# Design review: a minibinder against a hookworm PX domain-containing protein

Target, a PX domain-containing protein from Ancylostomatidae (possibly a single domain of it): MFKHDIFISDVLSKMRKPPAISCDVITTSDKKTIFAVRVDSGPMIRKKIEDFEKLYSKFKDNLPVSTAAPPKKKLLQADAKLQEKRRQWIVALSQTLLSNYYS

Starting binder, 90 residues: SERERKEREAEEVRKELREIVMPIMGSRENFEEMVSLIKNGRAEEGLQLFQSGMLAFYQDSPDVDEAQRKMRRLGQLKARLVELERELRQ

The site has a helical face carrying target Phe7, Ile8, Val11, Leu12 and Met15, a strand-and-loop stretch from Val39 to Lys47, and further helical surface around Lys58, Phe59 and Leu98. The starting binder lays helix 3 across all three, with helices 2 and 4 alongside. All structures and binding effects described here are computed predictions, not measurements. Each mutant is made from the running best and compared with it.

## Helix 3 and its flanks

The predicted binding outlook for V64P is positive. Near the start of binder helix 4, proline rests against target Lys58 and Phe59 just as valine does, while binder Arg14 picks up target Ile6 elsewhere. Since the local partners are unchanged, the benefit may come from the backbone, as proline often suits the first turn of a helix. The mutation is carried forward.

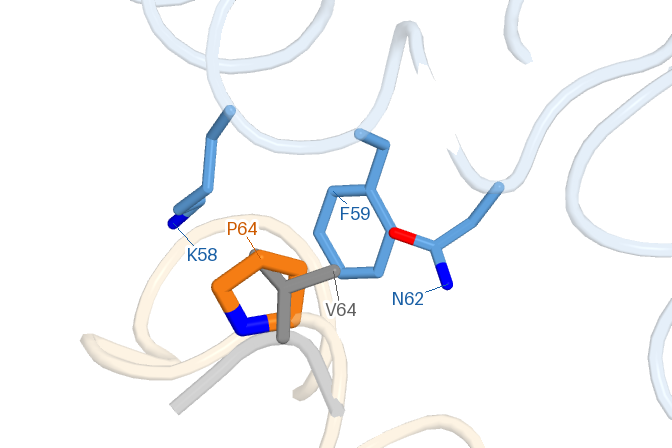
V64P beside target Lys58, Phe59 and Asn62, with the old side chain in gray, the new one in orange and target residues in blue. Each close-up shows one of several predicted models, with close polar atoms joined by dashes; the text follows the consensus of the predictions, so the two can differ.

When K15R and P64V are introduced together, the complex is predicted to be weaker. Arg15 in binder helix 1 only grazes target Asp5, where lysine has no steady contact. Val64 keeps target Lys58 and Phe59, but binder Ala67 loses Phe59. Undoing the favorable proline could account for the decline, leaving the arginine's effect unknown. Neither mutation is kept.

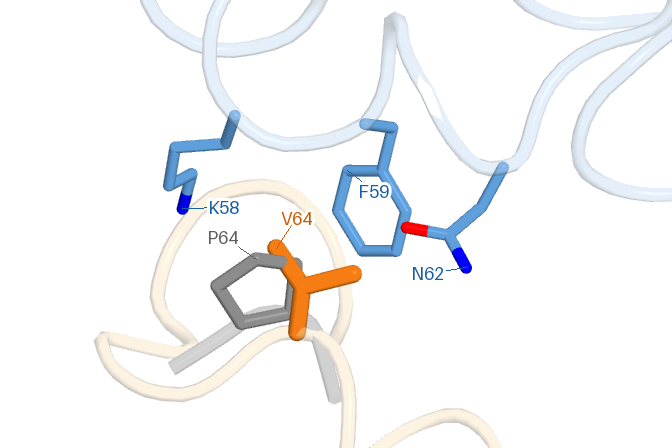
P64V beside target Lys58, Phe59 and Asn62.

Together, F50L and A56R are expected to render the binder stickier toward the target. In binder helix 3, Phe50 leans on target Leu12, whereas Leu50 lightly brushes Val11, Leu12 and Met15. Arg56 lies against target Ile45, which alanine hardly reaches. Binder Leu17, Ala43 and Gln48 gain contacts, although Asp60 loses its salt bridge to target Lys47. Either mutation could be responsible, and both join the running best.

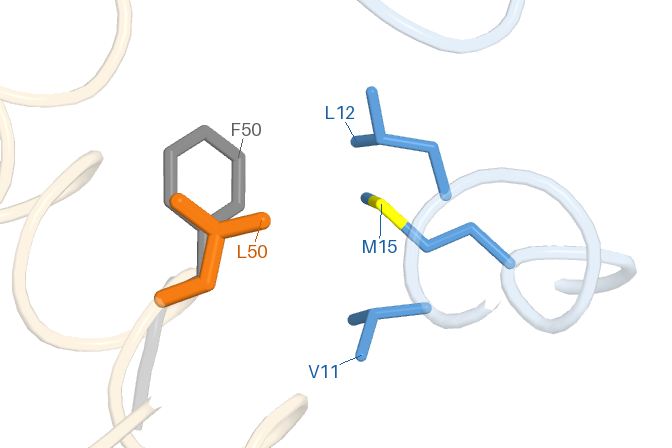
F50L among target Val11, Leu12 and Met15.

For L55Q, the predicted outlook is strongly negative. Leu55, in binder helix 3, nestles among target Ile45, Ser94 and Leu98. The mutant cannot be placed reliably on the target, so its contacts are unknown. A plausible cause is the cost of burying a polar amide in a largely hydrophobic patch. Leu55 stays.

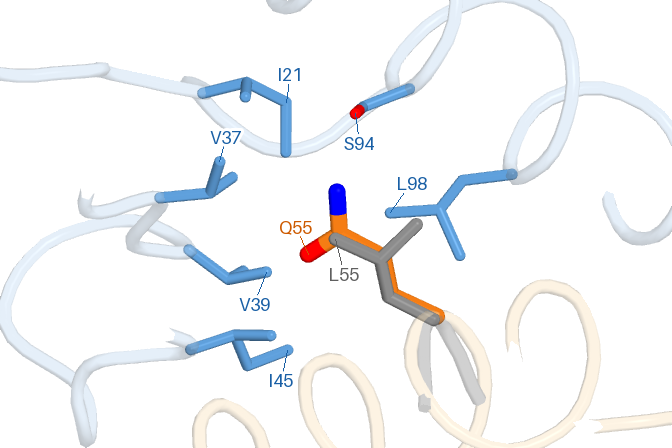
L55Q, laid onto the earlier design's pose, with target Ile21, Val37, Val39, Ile45, Ser94 and Leu98.

With Q48E, the modelled complex is about as tight as before. Binder Gln48, in helix 3, lies against target Asp40 and Ser41 and hydrogen-bonds to the Gly42 backbone. Glutamate adds a bond to the Ser41 backbone but brings its negative charge close to Asp40. The two effects may cancel, and Gln48 is retained.

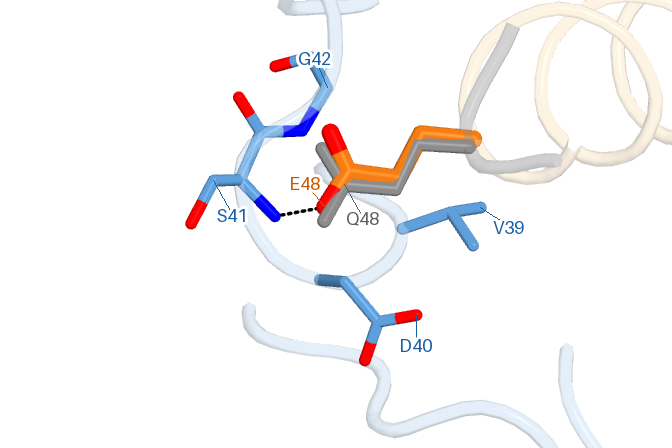
Q48E beside target Val39, Asp40, Ser41 and Gly42.

The pair V35R and D60P is predicted to make the binder far less sticky. In binder helix 2, position 35 trades packing against target His4 for a salt bridge with Asp5. Pro60, like aspartate, only skims target Lys58, but binder Tyr58 loses its backbone hydrogen bond to that lysine. Proline may distort the end of helix 3, though the two mutations cannot be separated. Both are dropped.

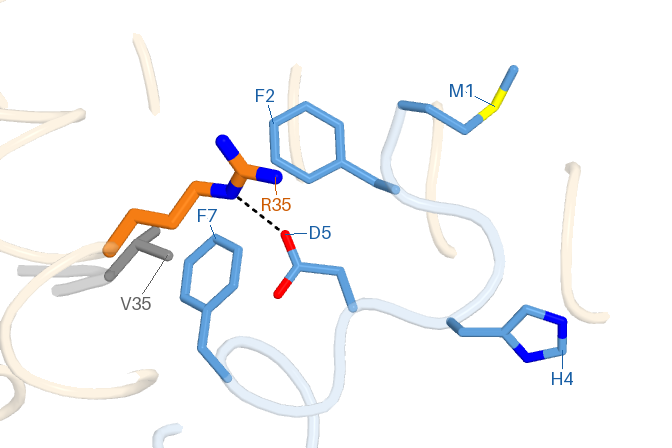
V35R near target Met1, Phe2, His4, Asp5 and Phe7.

The computed outlook for S61Y is neutral. This binder loop residue hydrogen-bonds to target Lys58 through its backbone in both versions, which may explain the tolerance. Elsewhere, binder Val35 gains target Phe7 and Asp60 regains its salt bridge, while Tyr58 loses a bond to the target Leu97 backbone. Ser61 stays.

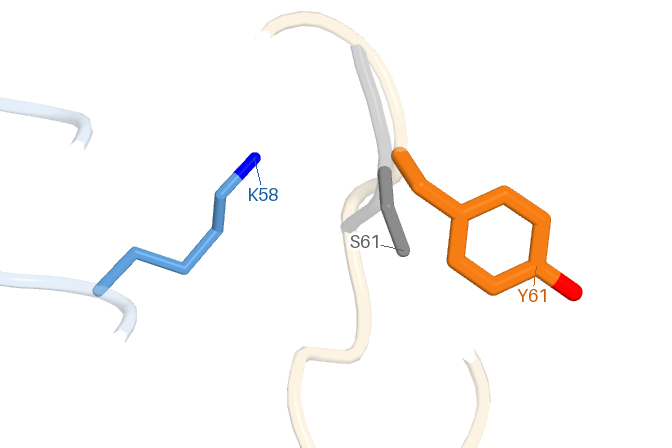
S61Y beside target Lys58.

## The target helix from Asp5 to Lys14

When L50R is introduced, the predicted complex is much weaker. Binder Leu50 sits loosely by target Val11, Leu12 and Met15, while arginine leaves them and just reaches Tyr102. Binder Leu17 and Phe31 lose their packing on the target helix and Arg18 loses its salt bridge to Asp5, although Arg89 gains one to target Asp10. This hydrophobic patch probably cannot accommodate a charge, so Leu50 remains.

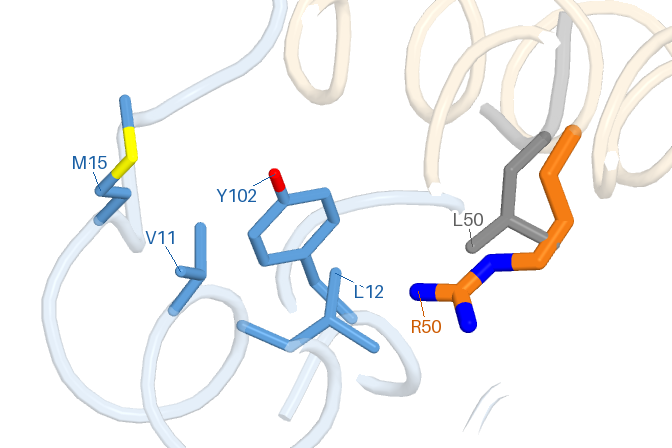
L50R with target Val11, Leu12, Met15 and Tyr102.

L47A renders the binder stickier in the predictions. Leucine at this helix 3 position contacts target Val11, Lys14 and Met15, and alanine keeps only Met15. However, binder Val35, Ile38 and Glu44 gain target Phe7, Asp10 and Lys14 respectively, while some contacts with target Gly42 and Ser9 go. The smaller side chain may let its neighbors settle closer. Ala47 is carried forward.

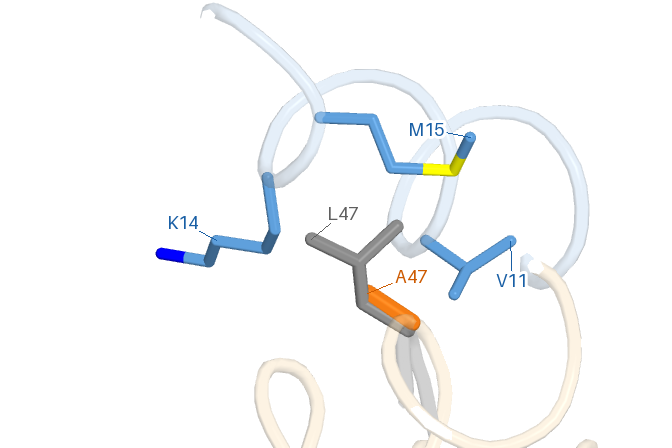
L47A facing target Val11, Lys14 and Met15.

For L81E, the expected binding outlook is positive. Leu81 in binder helix 4 scarcely meets target Ser9, whereas glutamate hydrogen-bonds to it, and a carboxylate is plausibly the better partner for that small polar residue. Binder Lys78 also gains a bond to the Ser9 backbone, and Val21 and Leu74 gain target Ile8 and Leu12, though Ile38 lets go of Asp10. This becomes the running best.

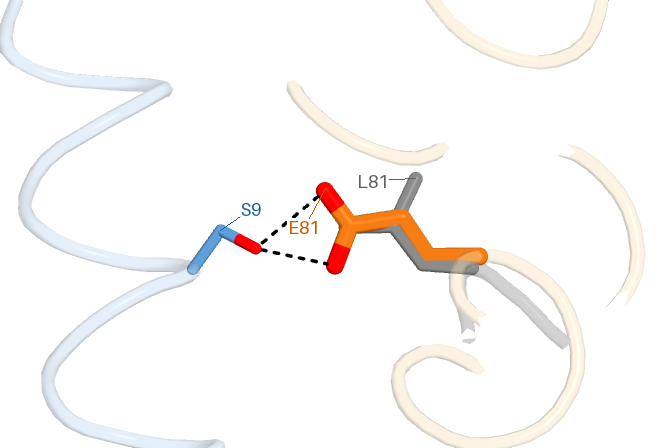
L81E beside target Ser9.

Once K15N is introduced, the complex is computed to be weaker. Lysine and asparagine at this binder position both make only glancing contact with target Asp5, so the local contacts do not explain the result. Farther off, binder Leu55 loses target Leu98 and Met71 loses Asn100 and Tyr101, while binder Ile38 and Leu50 gain contacts. Lys15 is kept.

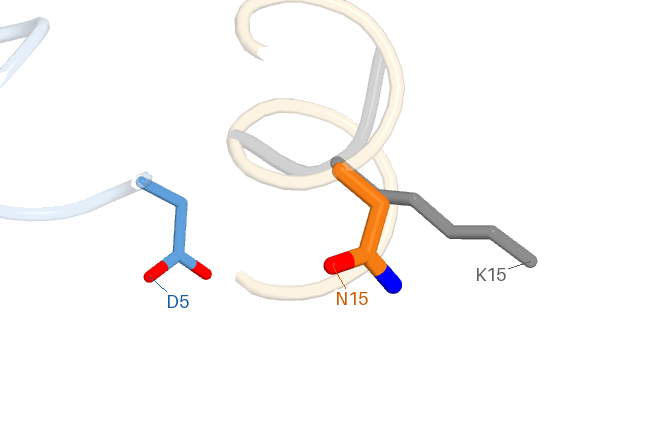
K15N near target Asp5.

G46I is predicted to leave the binder less sticky. Gly46 in binder helix 3 hardly reaches target Val11, and isoleucine packs against it. Along the same helix, however, Gln51 loses target Val39, and both Met54 and Leu55 lose target Leu98. The added bulk may lever helix 3 out of position. Gly46 stays.

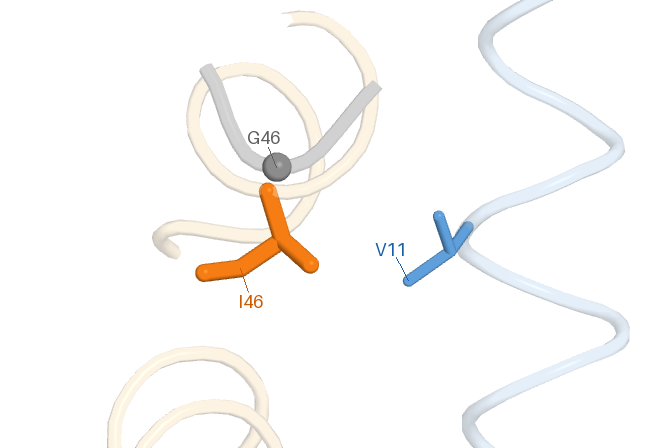
G46I facing target Val11.

The modelled outlook for I38A is positive. Ile38 in binder helix 2 touches target Phe7 and Val11, and alanine retains only Phe7. Binder Leu50 now packs against Val11, Ala43 gains target Asp10, and Arg72 hydrogen-bonds to target Asn100. As at position 47, less bulk near Val11 seems to improve the overall fit. Ala38 joins the running best.

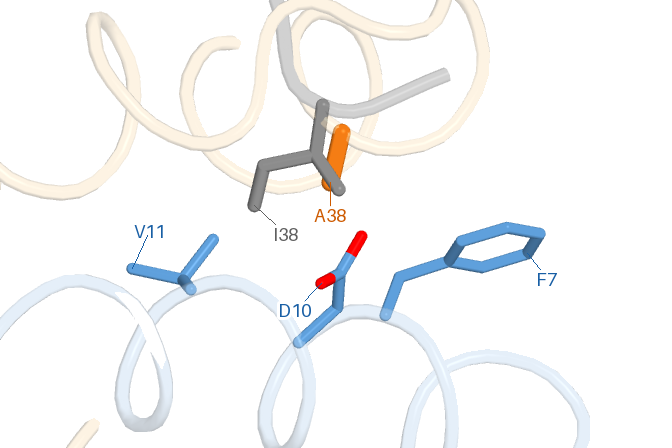
I38A with target Phe7, Asp10 and Val11.

When K78R is introduced, predicted binding is essentially no different. Lys78 in binder helix 4 hydrogen-bonds to target Ser9 and Ser13 and lies along Leu12 and Ser13. Arginine keeps the packing without the bonds, and other binder contacts with target Ile8 and Leu12 lapse. The contacts do not show why these losses cost so little. Lys78 is retained.

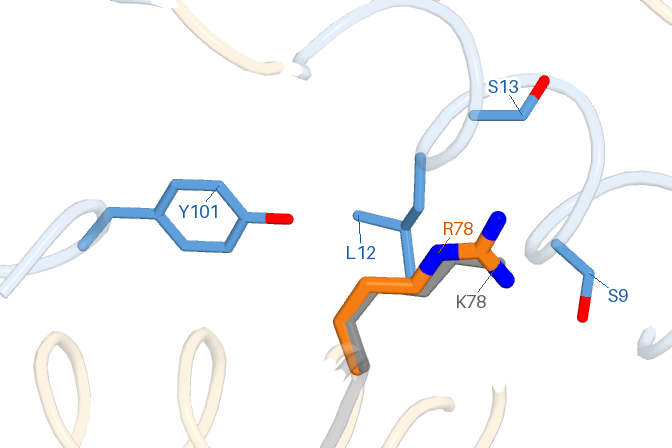
K78R with target Ser9, Leu12, Ser13 and Tyr101.

## Around target Phe59 and Leu12

P64W is expected to make the binder less sticky toward the target. Binder Pro64 sits on target Lys58 and Phe59, while tryptophan spreads over Phe59, Asn62, Leu63, Leu97 and Asn100. Meanwhile binder Ala67 loses Phe59, Gln68 loses a hydrogen bond to Asn62, and Leu55 loses target Val39. The large ring may displace its neighbors as well as forfeiting proline's backbone restraint. Pro64 stays.

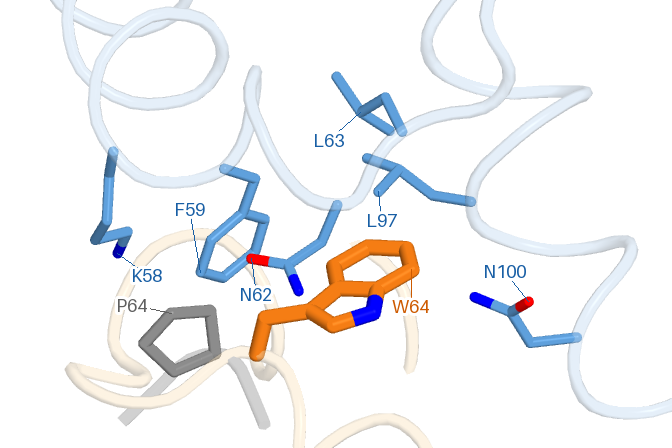
P64W among target Lys58, Phe59, Asn62, Leu63, Leu97 and Asn100.

For D60E, the predicted outlook is neutral. At the end of binder helix 3, either acid only brushes target Lys58, and no other contact changes. The extra length apparently finds nothing useful, and Asp60 remains.

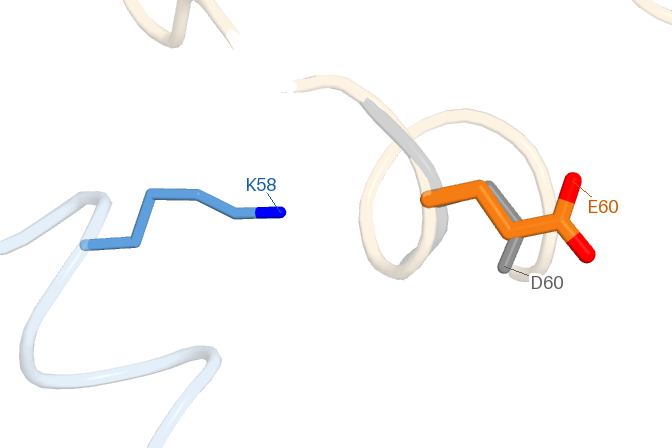
D60E near target Lys58.

With L17A, the computed complex is about as tight as the running best. Leu17 in binder helix 1 rests on target Leu12, which alanine only grazes. Binder Leu50 also loses Leu12, but Arg18 gains target Met1 and Asp5, perhaps in compensation. The mutation is not carried forward.

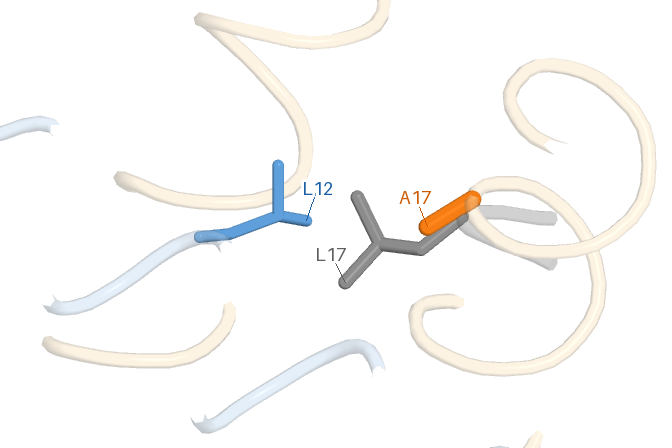
L17A beside target Leu12.

A67W is predicted to render the binder far less sticky. Both alanine and tryptophan at this helix 4 position contact target Phe59, so the ring finds no new partner. Across the interface, binder Leu17 shifts from target Leu12 to Ile8, binder Arg18 and Val21 lose Ile8, and Glu44 and Ala47 engage target Lys14. This suggests that the bulk wedges the binder into a poorer position. Ala67 stays.

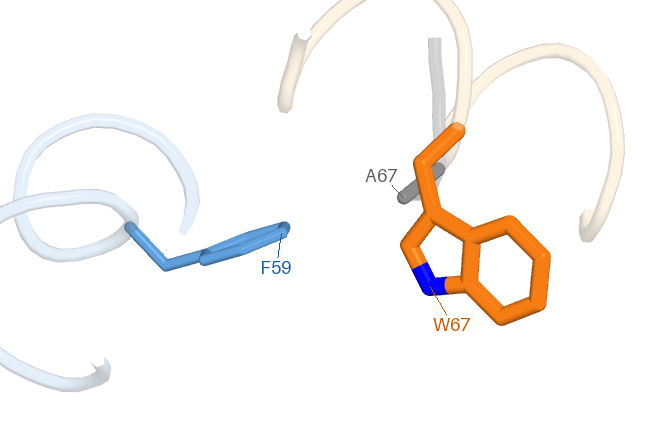
A67W against target Phe59.

## The interface as a whole

The best design overall carries I38A, L47A, F50L, A56R, V64P and L81E. It is predicted to bind far better than the start, with a confidently modelled interface.

Final binder: SERERKEREAEEVRKELREIVMPIMGSRENFEEMVSLAKNGRAEEGAQLLQSGMLRFYQDSPDPDEAQRKMRRLGQLKAREVELERELRQ

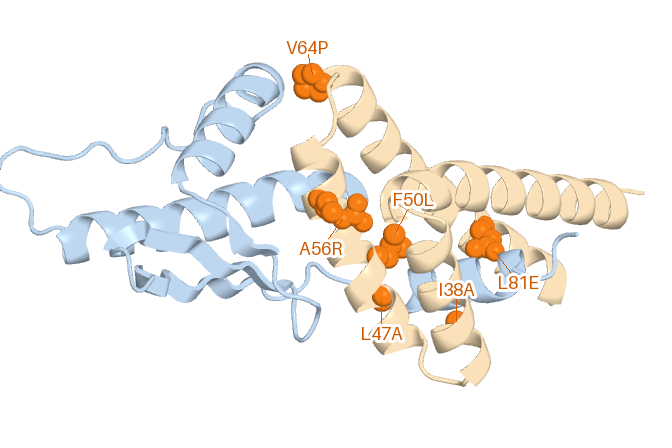
The final complex, with the target in pale blue, the binder in pale orange and side chains that differ from the start as orange spheres.

The predictions favor a hydrophobic center on binder helix 3, with Leu50 against target Val11, Leu12 and Met15, and Leu55 against target Val39, Ile45 and Leu98. Arginine at 50 and glutamine at 55 are both strongly disfavored. Binder Gln51, Met54 and Tyr58 also anchor the modelled interface, though no mutant tests them.

Around that center, the predictions favor compact binder residues: alanine at 38, 47 and 67, glycine at 46 and proline at 64. At the polar rim they prefer glutamate at 81, facing target Ser9, and lysine over asparagine at 15, while the single mutations tried at 17, 48, 60, 61 and 78 make little difference. They argue against polar side chains at the central leucines and against added bulk near target Val11 or Phe59, even where the larger residue itself touches more of the target.